# Side-chain replacements in a minibinder against a Flavisolibacter Rrf2 family transcriptional regulator

Target, an Rrf2 family transcriptional regulator from Flavisolibacter: MLFSKSFGYAVRGVLYITLMQDSKQFVQAEEIAVQLSAPRYFMSKILKNLVKAGVLASSKGKTGGFTVNEKTRSLSLSFLAEITDGTDMFNKCVLRLQDCDVNNPCPVHEQMHGLRQRLQALLSSASINDLLHGDKEHFIKSIATAYKPTDFNDRYANRKSHRATNRITNGKR

Starting minibinder: RRRRRDRREYRRKIREIIMLAYQEEELTMALEAMRRSGNSNGDATRRIRRRIAVLLRLLERVLDSMTD

Folding the sequences together gives this model.
């Protein structure tokens, strides 16, 4: 994995809360976890760490939750990575495969390692605001999609299966 | 120095890199789940590894385009 799970949910969580500012100032951890398909306990832990680090603020009560502050958008993505994983995120082995290590690399091991160094440089120069520019709603939605293992059988074993036709649901209400 | 169009394109490429990295994350998690279930050497595992390699090449091409 190029990014840690914690970093990925931290970025997605901050973006989602920022997107919701037009509708509500505070977003509950439950809503964030549901919308990002994240485990509730895991997401809550990440959000609390982001509050401790000054990336987010929180408020108690039934109208409370998590919100951004004025400095949130200007924070570098590398700062978020430090909060979620410390300084070693880009130096750790990403593939926990039994046969893949420094002495016995799999086909993607070397490619992943080189890309991590380039990504570290990018994350140090990029900010939350850089991710919010443009059509942020489609971006956040695309990074919230979760992989499901059963879908790979359709791509290999079941060549008859039609690719998802764009059947537009006509659920007018 | 940079034009406003170059800044907009830079931000679009950053978002694309992040999206590709999360797609790779999802595939890597699928591989890990397959190893834990004992399905580590099947055709499905090889297909996922090939997909990851493609994603990493696309990500590399986007990164290359940002330094030009």
């Amino acid at each position: 994995m190029l990014f840690s799970k914690s970093f990925g949910y931290a970025v997605r969580g901050v973006l989602y809360i920022t997107l919701m500012q037009d509708s509500k100032q505070f977003v509950q951890a439950e809503e964030i976890a549901v919308q990002l398909s994240a485990p509730r306990y895991f997401m809550s832990k990440i959000l609390k760490n982001l509050v401790k680090a000054g990336v987010l603020a929180s408020s108690k009560g039934k109208t409370g939750g998590f919100t951004v502050n004025e400095k949130t958008r200007s924070l570098s993505l590398s700062f978020l990575a430090e909060i979620t994983d410390g300084t070693d995120m880009f130096n750790k082995c990403v593939l926990r495969l039994q046969d893949c290590d420094v002495n016995n690399p799999c086909p993607v091991h070397e490619q992943m390692h080189g890309l991590r160094q380039r990504l570290q440089a990018l994350l140090s120069s990029a900010s939350i605001n850089d991710l919010l520019h443009g059509d942020k709603e489609h971006f956040i939605k695309s990074i919230a999609t979760a992989y499901k293992p059963t879908d790979f059988n359709d791509r290999y074993a079941n060549r008859k299966s039609h690719r998802a036709t764009n059947r537009i649901t006509n659920g007018k209400r | 120095r940079r034009r406003r169009r170059d800044r907009r394109e830079y931000r679009r490429k950053i978002r694309e890199i992040i999206m590709l990295a999360y797609q790779e994350e999802e595939l890597t998690m699928a591989l890990e789940a397959m190893r834990r279930s004992g399905n580590s050497n099947g055709d499905a595992t090889r297909r996922i590894r090939r997909r990851i390699a493609v994603l990493l090449r696309l990500l590399e091409r986007v990164l290359d385009s940002m330094t030009d």

All structures and outcomes described here were computed, and none rests on a measured affinity.

## Round 1. Position 61

The starting design, serving as the template, received R to Q at position 61, a second-helix site without lasting target contact. The replacement was best regarded as neutral for predicted binding. Q61 also stayed clear of the target, which probably explained the tolerance.

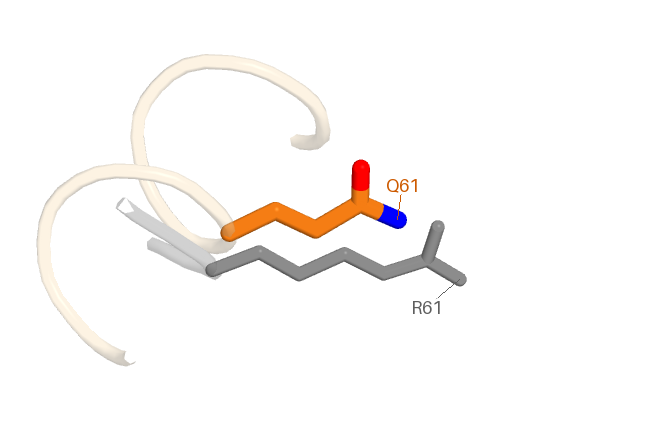
Binder R to Q at position 61, with the old side chain gray and the new one orange; target residues, blue in these close-ups, were too distant to draw. Dashes in these pictures mark polar contacts in a single prediction; the text follows the consensus of the predictions, so the two can differ.

## Round 2. Positions 15 and 24

The replacements were R to K at position 15 and E to D at position 24. R15 had rested against target L131 and F139 and hydrogen-bonded to the H133 backbone; E24 had met target M1 and M112 and bonded to the L2 backbone. In this binder, the pair sharply reduced predicted binding. No reliable bound arrangement emerged. Either shorter side chain might have fallen short of its backbone partner.

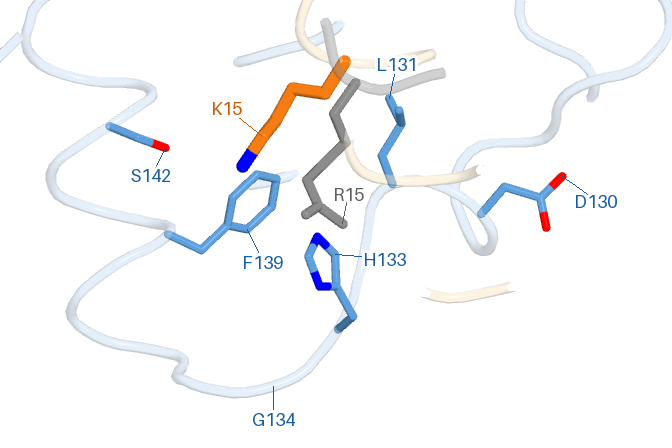
Binder R to K at position 15, near target L131, H133 and F139.

## Round 3. Positions 22 and 67

This round combined Y to F at position 22 with T to E at position 67. Y22 had lain against target F3, G8, R12 and I143, hydrogen-bonding to the G8 backbone, while T67 had no regular partner. The pair was expected to strengthen the complex, and the variant became the template.

The binder shifted. F22 retained target F3, G8 and R12 and reached V11, while E67 formed a salt bridge with target R118. A less polar ring in a largely nonpolar patch, the added charge pair, or both could have outweighed the lost hydrogen bond.

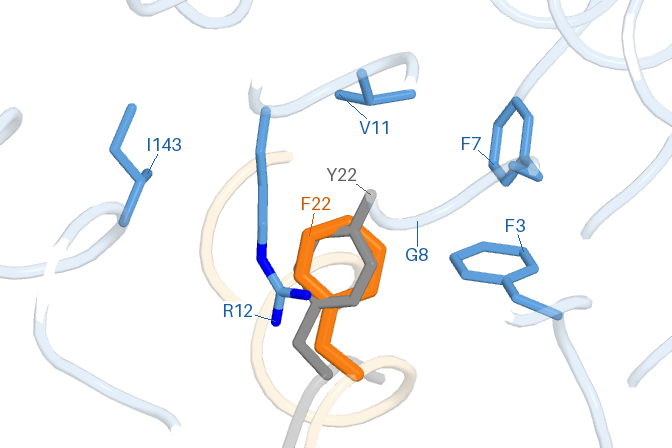
Binder Y to F at position 22, among target F3, G8, V11 and R12.

## Round 4. Position 11

R to K at position 11 altered a residue that had formed a salt bridge with target D130. Compared with the template, the variant was predicted to bind about equally well and was not retained. K11 still touched target D130 without the bridge, suggesting that this ion pair was dispensable.

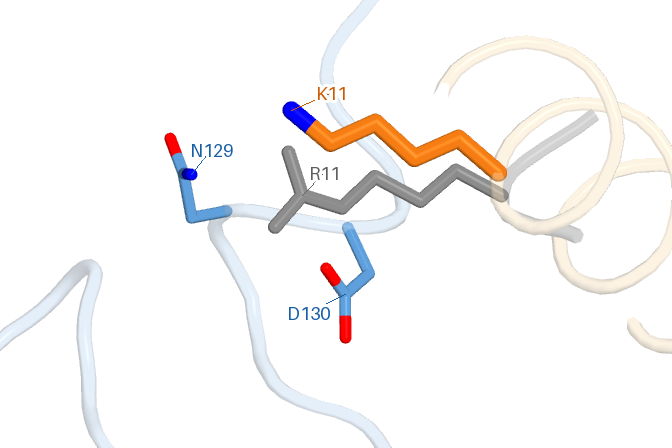
Binder R to K at position 11, beside target N129 and D130.

## Round 5. Positions 18, 35 and 60

The replacements were I to W at position 18, R to D at position 35 and E to I at position 60. I18 had contacted target F3 and L131, R35 target Q98, and E60 target L115 and, by hydrogen bond, Q111. The computed verdict was much worse.

W18 additionally reached target F7 and V11, but binder F22 lost target F3 and V11. D35 had no partner, and I60 only grazed target L115 and R118. The bulky indole may have crowded F22, although the lost contacts at 35 and 60 could also have contributed.

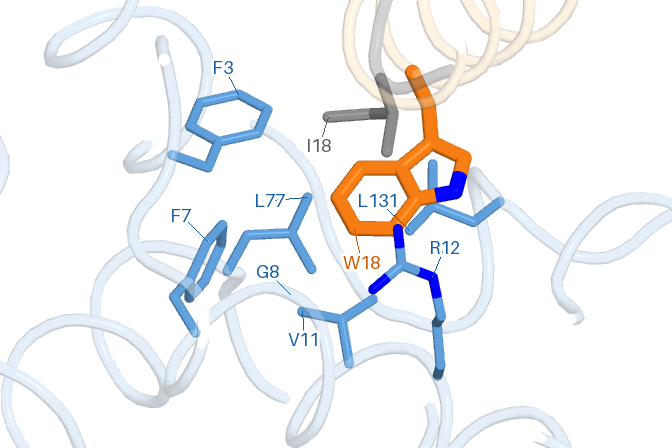
Binder I to W at position 18, among target F3, F7, V11 and L131.

## Round 6. Positions 49 and 66

R to A at position 49 accompanied M to L at position 66. R49 had formed a salt bridge with target D99, and M66 had lain against target L122. Together they left the modelled complex about as stable, and the template stood. A49 lost contact and L66 merely brushed target L122, so neither original interaction appeared essential.

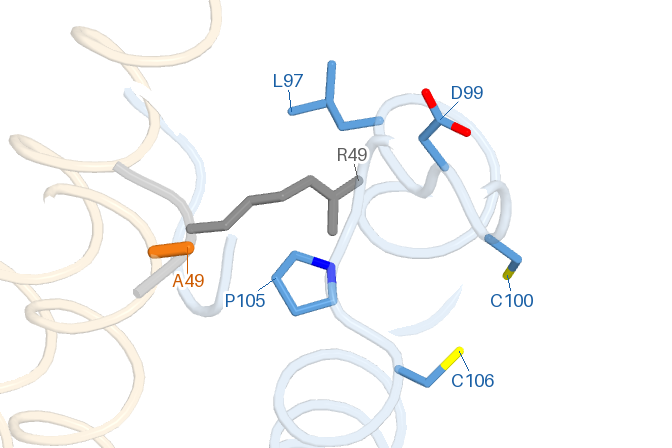
Binder R to A at position 49, near target L97 and D99.

## Round 7. Position 55

L to V at position 55 shortened a side chain with no persistent target contact. This amounted to a neutral replacement for predicted binding. V55 likewise stayed off the target, and the bridge from binder R49 to target D99 disappeared without evident cost.

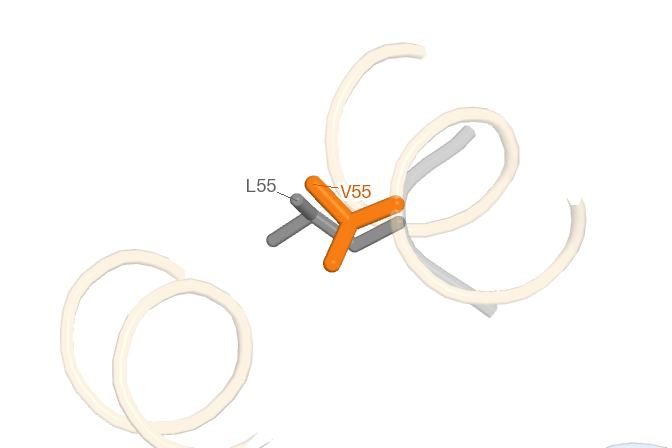
Binder L to V at position 55, with no target residue near enough to draw.

## Round 8. Position 49

R to H at position 49 revisited the partner of target D99. In this binder, it hardly altered predicted binding, and the template remained. H49 gave up the bridge and only skimmed target V108. With alanine also tolerated, the site seemed to contribute little.

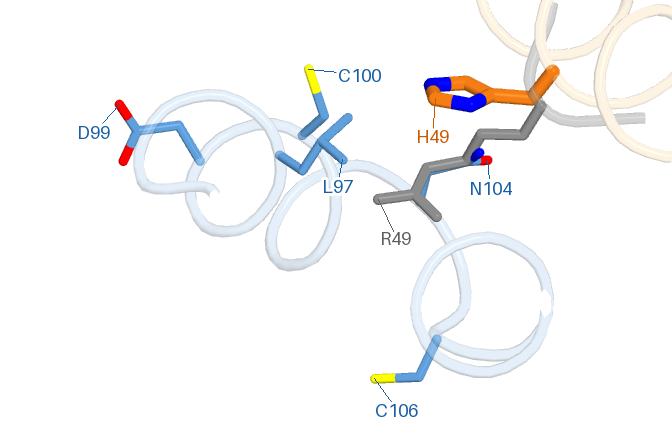
Binder R to H at position 49, near target L97, D99 and C100.

## Round 9. Positions 48 and 63

I to F at position 48 was paired with L to E at position 63. I48 had no stable target contact, whereas L63 had leaned against target R118. The pair was expected to weaken the complex greatly, and the binder could not be placed with confidence. Glutamate may have put a charge where nonpolar packing was needed, despite the nearby arginine, or F48 may have disturbed the binder's fold.

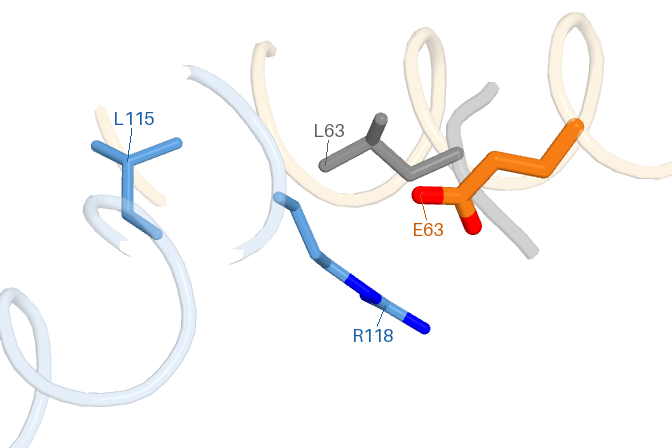
Binder L to E at position 63, near target L115 and R118.

## Round 10. Positions 10 and 37

The replacements were Y to H at position 10 and S to L at position 37. Y10 had hydrogen-bonded to target S125, while S37 had no partner. Against the template, the variant was a roughly equal binder by prediction and was set aside. Neither new residue held onto the target, suggesting that the hydrogen bond was optional.

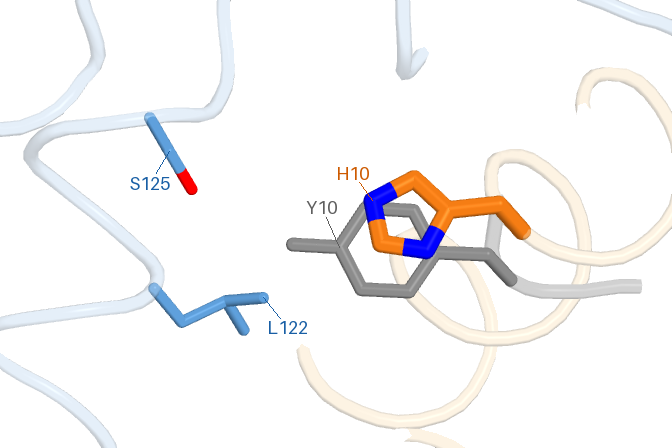
Binder Y to H at position 10, near target L122 and S125.

## Round 11. Position 59

L to I at position 59 reshaped a side chain lightly touching target L2, L115 and L119. The computed verdict was no appreciable difference. I59 brushed the same leucines, so moving the branch apparently filled the space no better.

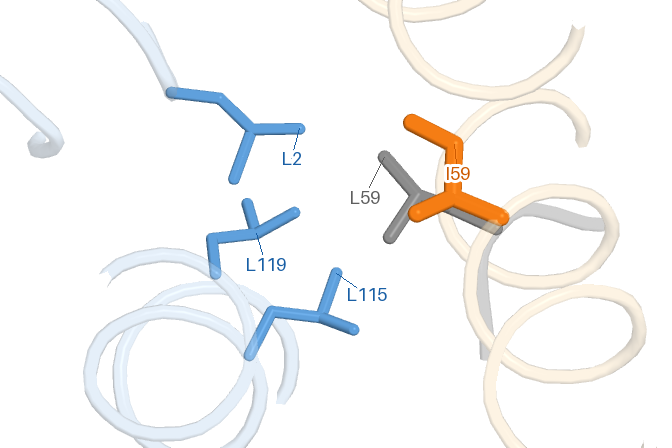
Binder L to I at position 59, facing target L2, L115 and L119.

## Round 12. Positions 10, 26 and 32

This round joined Y to W at position 10, E to D at position 26 and E to S at position 32. Y10 had bonded to target S125, E26 had grazed target R12 and Y147, and E32 had touched target R96. Modelled stability was essentially unchanged, and the template stayed.

W10 spread over target S125, A126 and D130; D26 formed a salt bridge with target R12 and met Y147; S32 lost contact. The gains and losses either cancelled or mattered little.

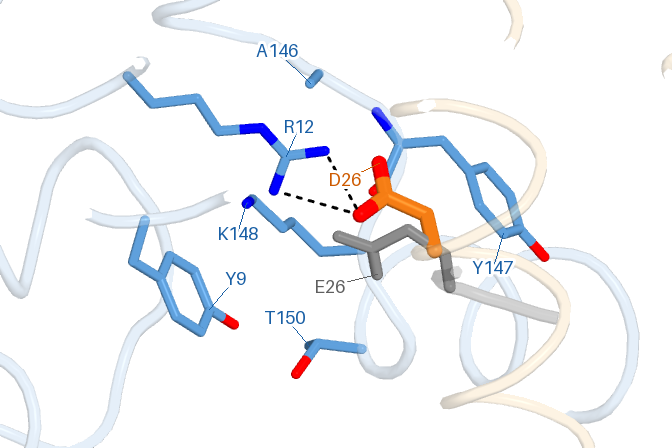
Binder E to D at position 26, near target R12 and Y147.

## Round 13. Position 37

S to Q at position 37 lengthened a residue without a steady target partner. The replacement could be considered neutral for predicted binding. Like leucine earlier, glutamine found no partner, consistent with a site outside the interface.

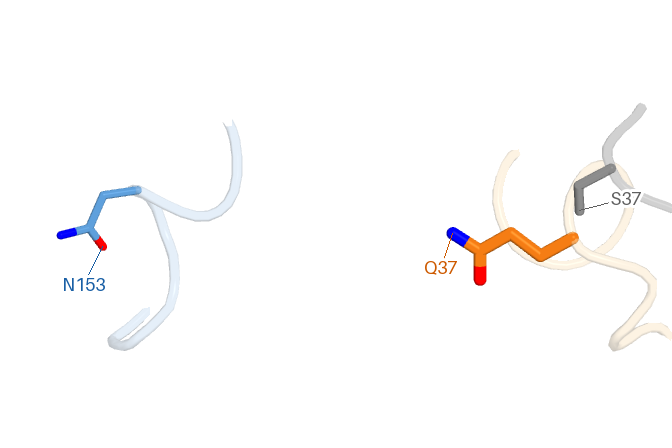
Binder S to Q at position 37, near target N153.

## Round 14. Positions 25, 41 and 56

The replacements were E to I at position 25, N to Q at position 41 and L to H at position 56. E25 had touched target M1 and bonded to the K5 backbone, N41 had sat unengaged in a loop, and L56 had contacted target L2, Q111, M112 and L115. In this binder, the set boosted predicted binding and was carried into the new template.

The binder moved again. I25 lay along target F3, S4 and K5, Q41 remained unengaged, and H56 kept the leucine's partners except Q111. Binder I18 reached target L77, although it and F22 lost target F3. Nonpolar coverage by I25 was a plausible cause, but was not isolated.

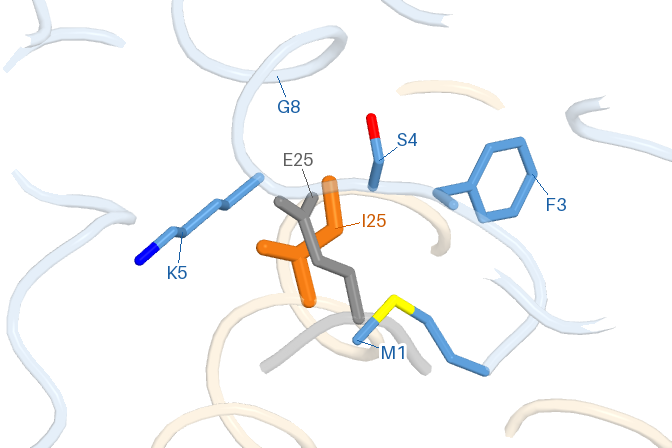
Binder E to I at position 25, beside target F3, S4 and K5.

## Round 15. Positions 25 and 64

I to Q at position 25 accompanied D to E at position 64. I25 had covered target F3, S4 and K5, and D64 had formed a salt bridge with target R118. The pair was expected to weaken the complex and was discarded.

Q25 touched target M1 and bonded to the F3 and S4 backbone, while E64 only grazed target R118. Position 25 may have suited nonpolar packing better than hydrogen bonding, though the lost bridge offered another explanation.

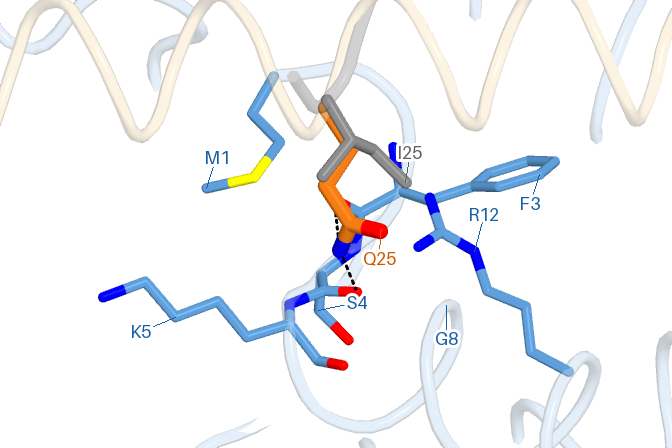
Binder I to Q at position 25, beside target M1, F3 and S4.

## Round 16. Positions 11, 19 and 47

This round combined R to E at position 11, M to K at position 19 and R to Y at position 47. R11 had contacted target H133 and bridged to D130, M19 had rested on target F139 and S142, and R47 had no partner. The variant was predicted to bind more weakly than the template, which was kept.

E11 bonded to target H133 but brought negative charge beside D130, K19 made only glancing contacts, and Y47 made none. Since lysine at 11 had lost the bridge harmlessly, charge repulsion or poorer packing at 19 seemed likelier causes.

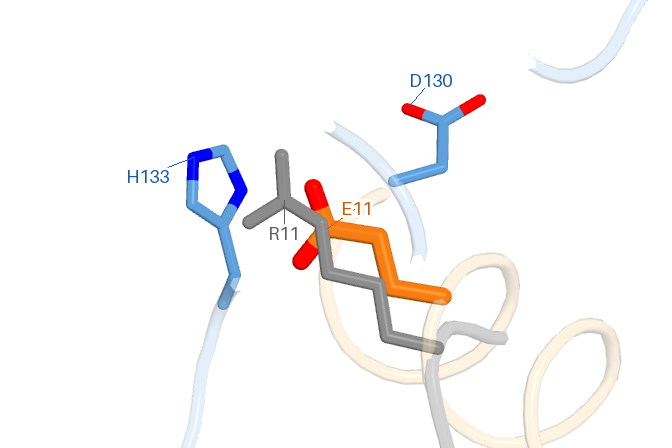
Binder R to E at position 11, beside target D130 and H133.

## Round 17. Position 59

L to M at position 59 changed a residue in loose contact with target L2, F3, L115 and L119. The computed verdict was better, and the variant became the template. M59 settled against target F3, while binder I18 gained target F139 and M19 gained target H138. The flexible, unbranched chain probably reached the ring more readily than leucine or, in an earlier template, isoleucine.

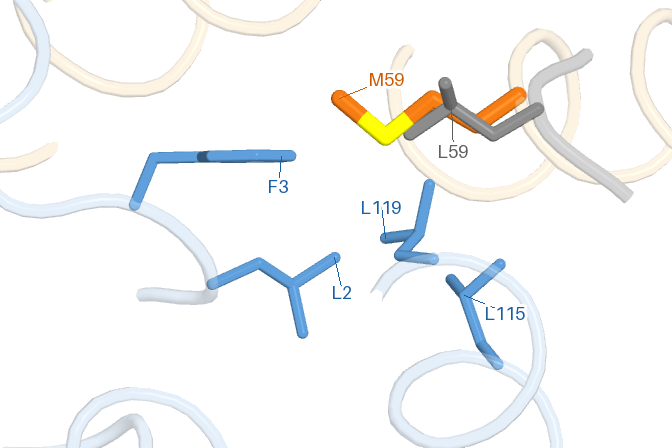
Binder L to M at position 59, facing target L2, F3, L115 and L119.

## Round 18. Position 15

R to K at position 15 was tested alone. R15 had bonded to the backbone of target D130, H133 and D135 and contacted L131, K136 and F139. The replacement left modelled stability about the same and was not retained. K15 kept target L131, F139 and the H133 bond, which apparently sufficed. This cast suspicion on D24 in round 2, although the template had since changed.

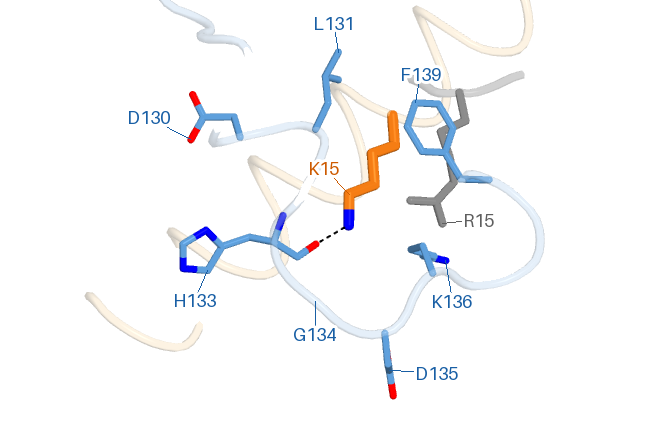
Binder R to K at position 15, near target L131, H133 and F139.

## The final design and the target's preferences

The best design overall, from round 17, was: RRRRRDRREYRRKIREIIMLAFQEIELTMALEAMRRSGNSQGDATRRIRRRIAVLHRLMERVLDSMED

It retained F22, I25, Q41, H56, M59 and E67 and was predicted to bind far better than the start, with a confidently modelled interface.

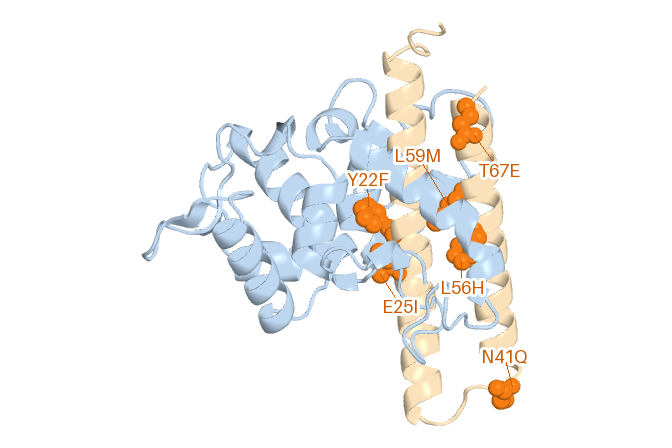
The final complex, with the target pale blue, the binder pale orange and side chains differing from the start as orange spheres.

The predictions favored nonpolar binder side chains at the center of the interface: I18 against target L77, L131 and F139, M19 against F139, F22 against G8 and V11, I25 along F3 to K5, and L63 against R118 and L119. Flexible M59, reaching target F3, was the only individually demonstrated gain. Around these, the favored design placed E24 against the target's N-terminal backbone, acidic D64 and E67 beside target R118, and long basic residues at 11 and 15, where lysine also served. Binder positions 10, 37, 49, 55 and 61 tolerated the replacements tried.

The predictions argued against tryptophan at 18, charge at 19 or 63, an acid at 11, a shorter acid at 24, and glutamine at 25 paired with glutamate at 64. Each warning came from a combined replacement and therefore remained an inference.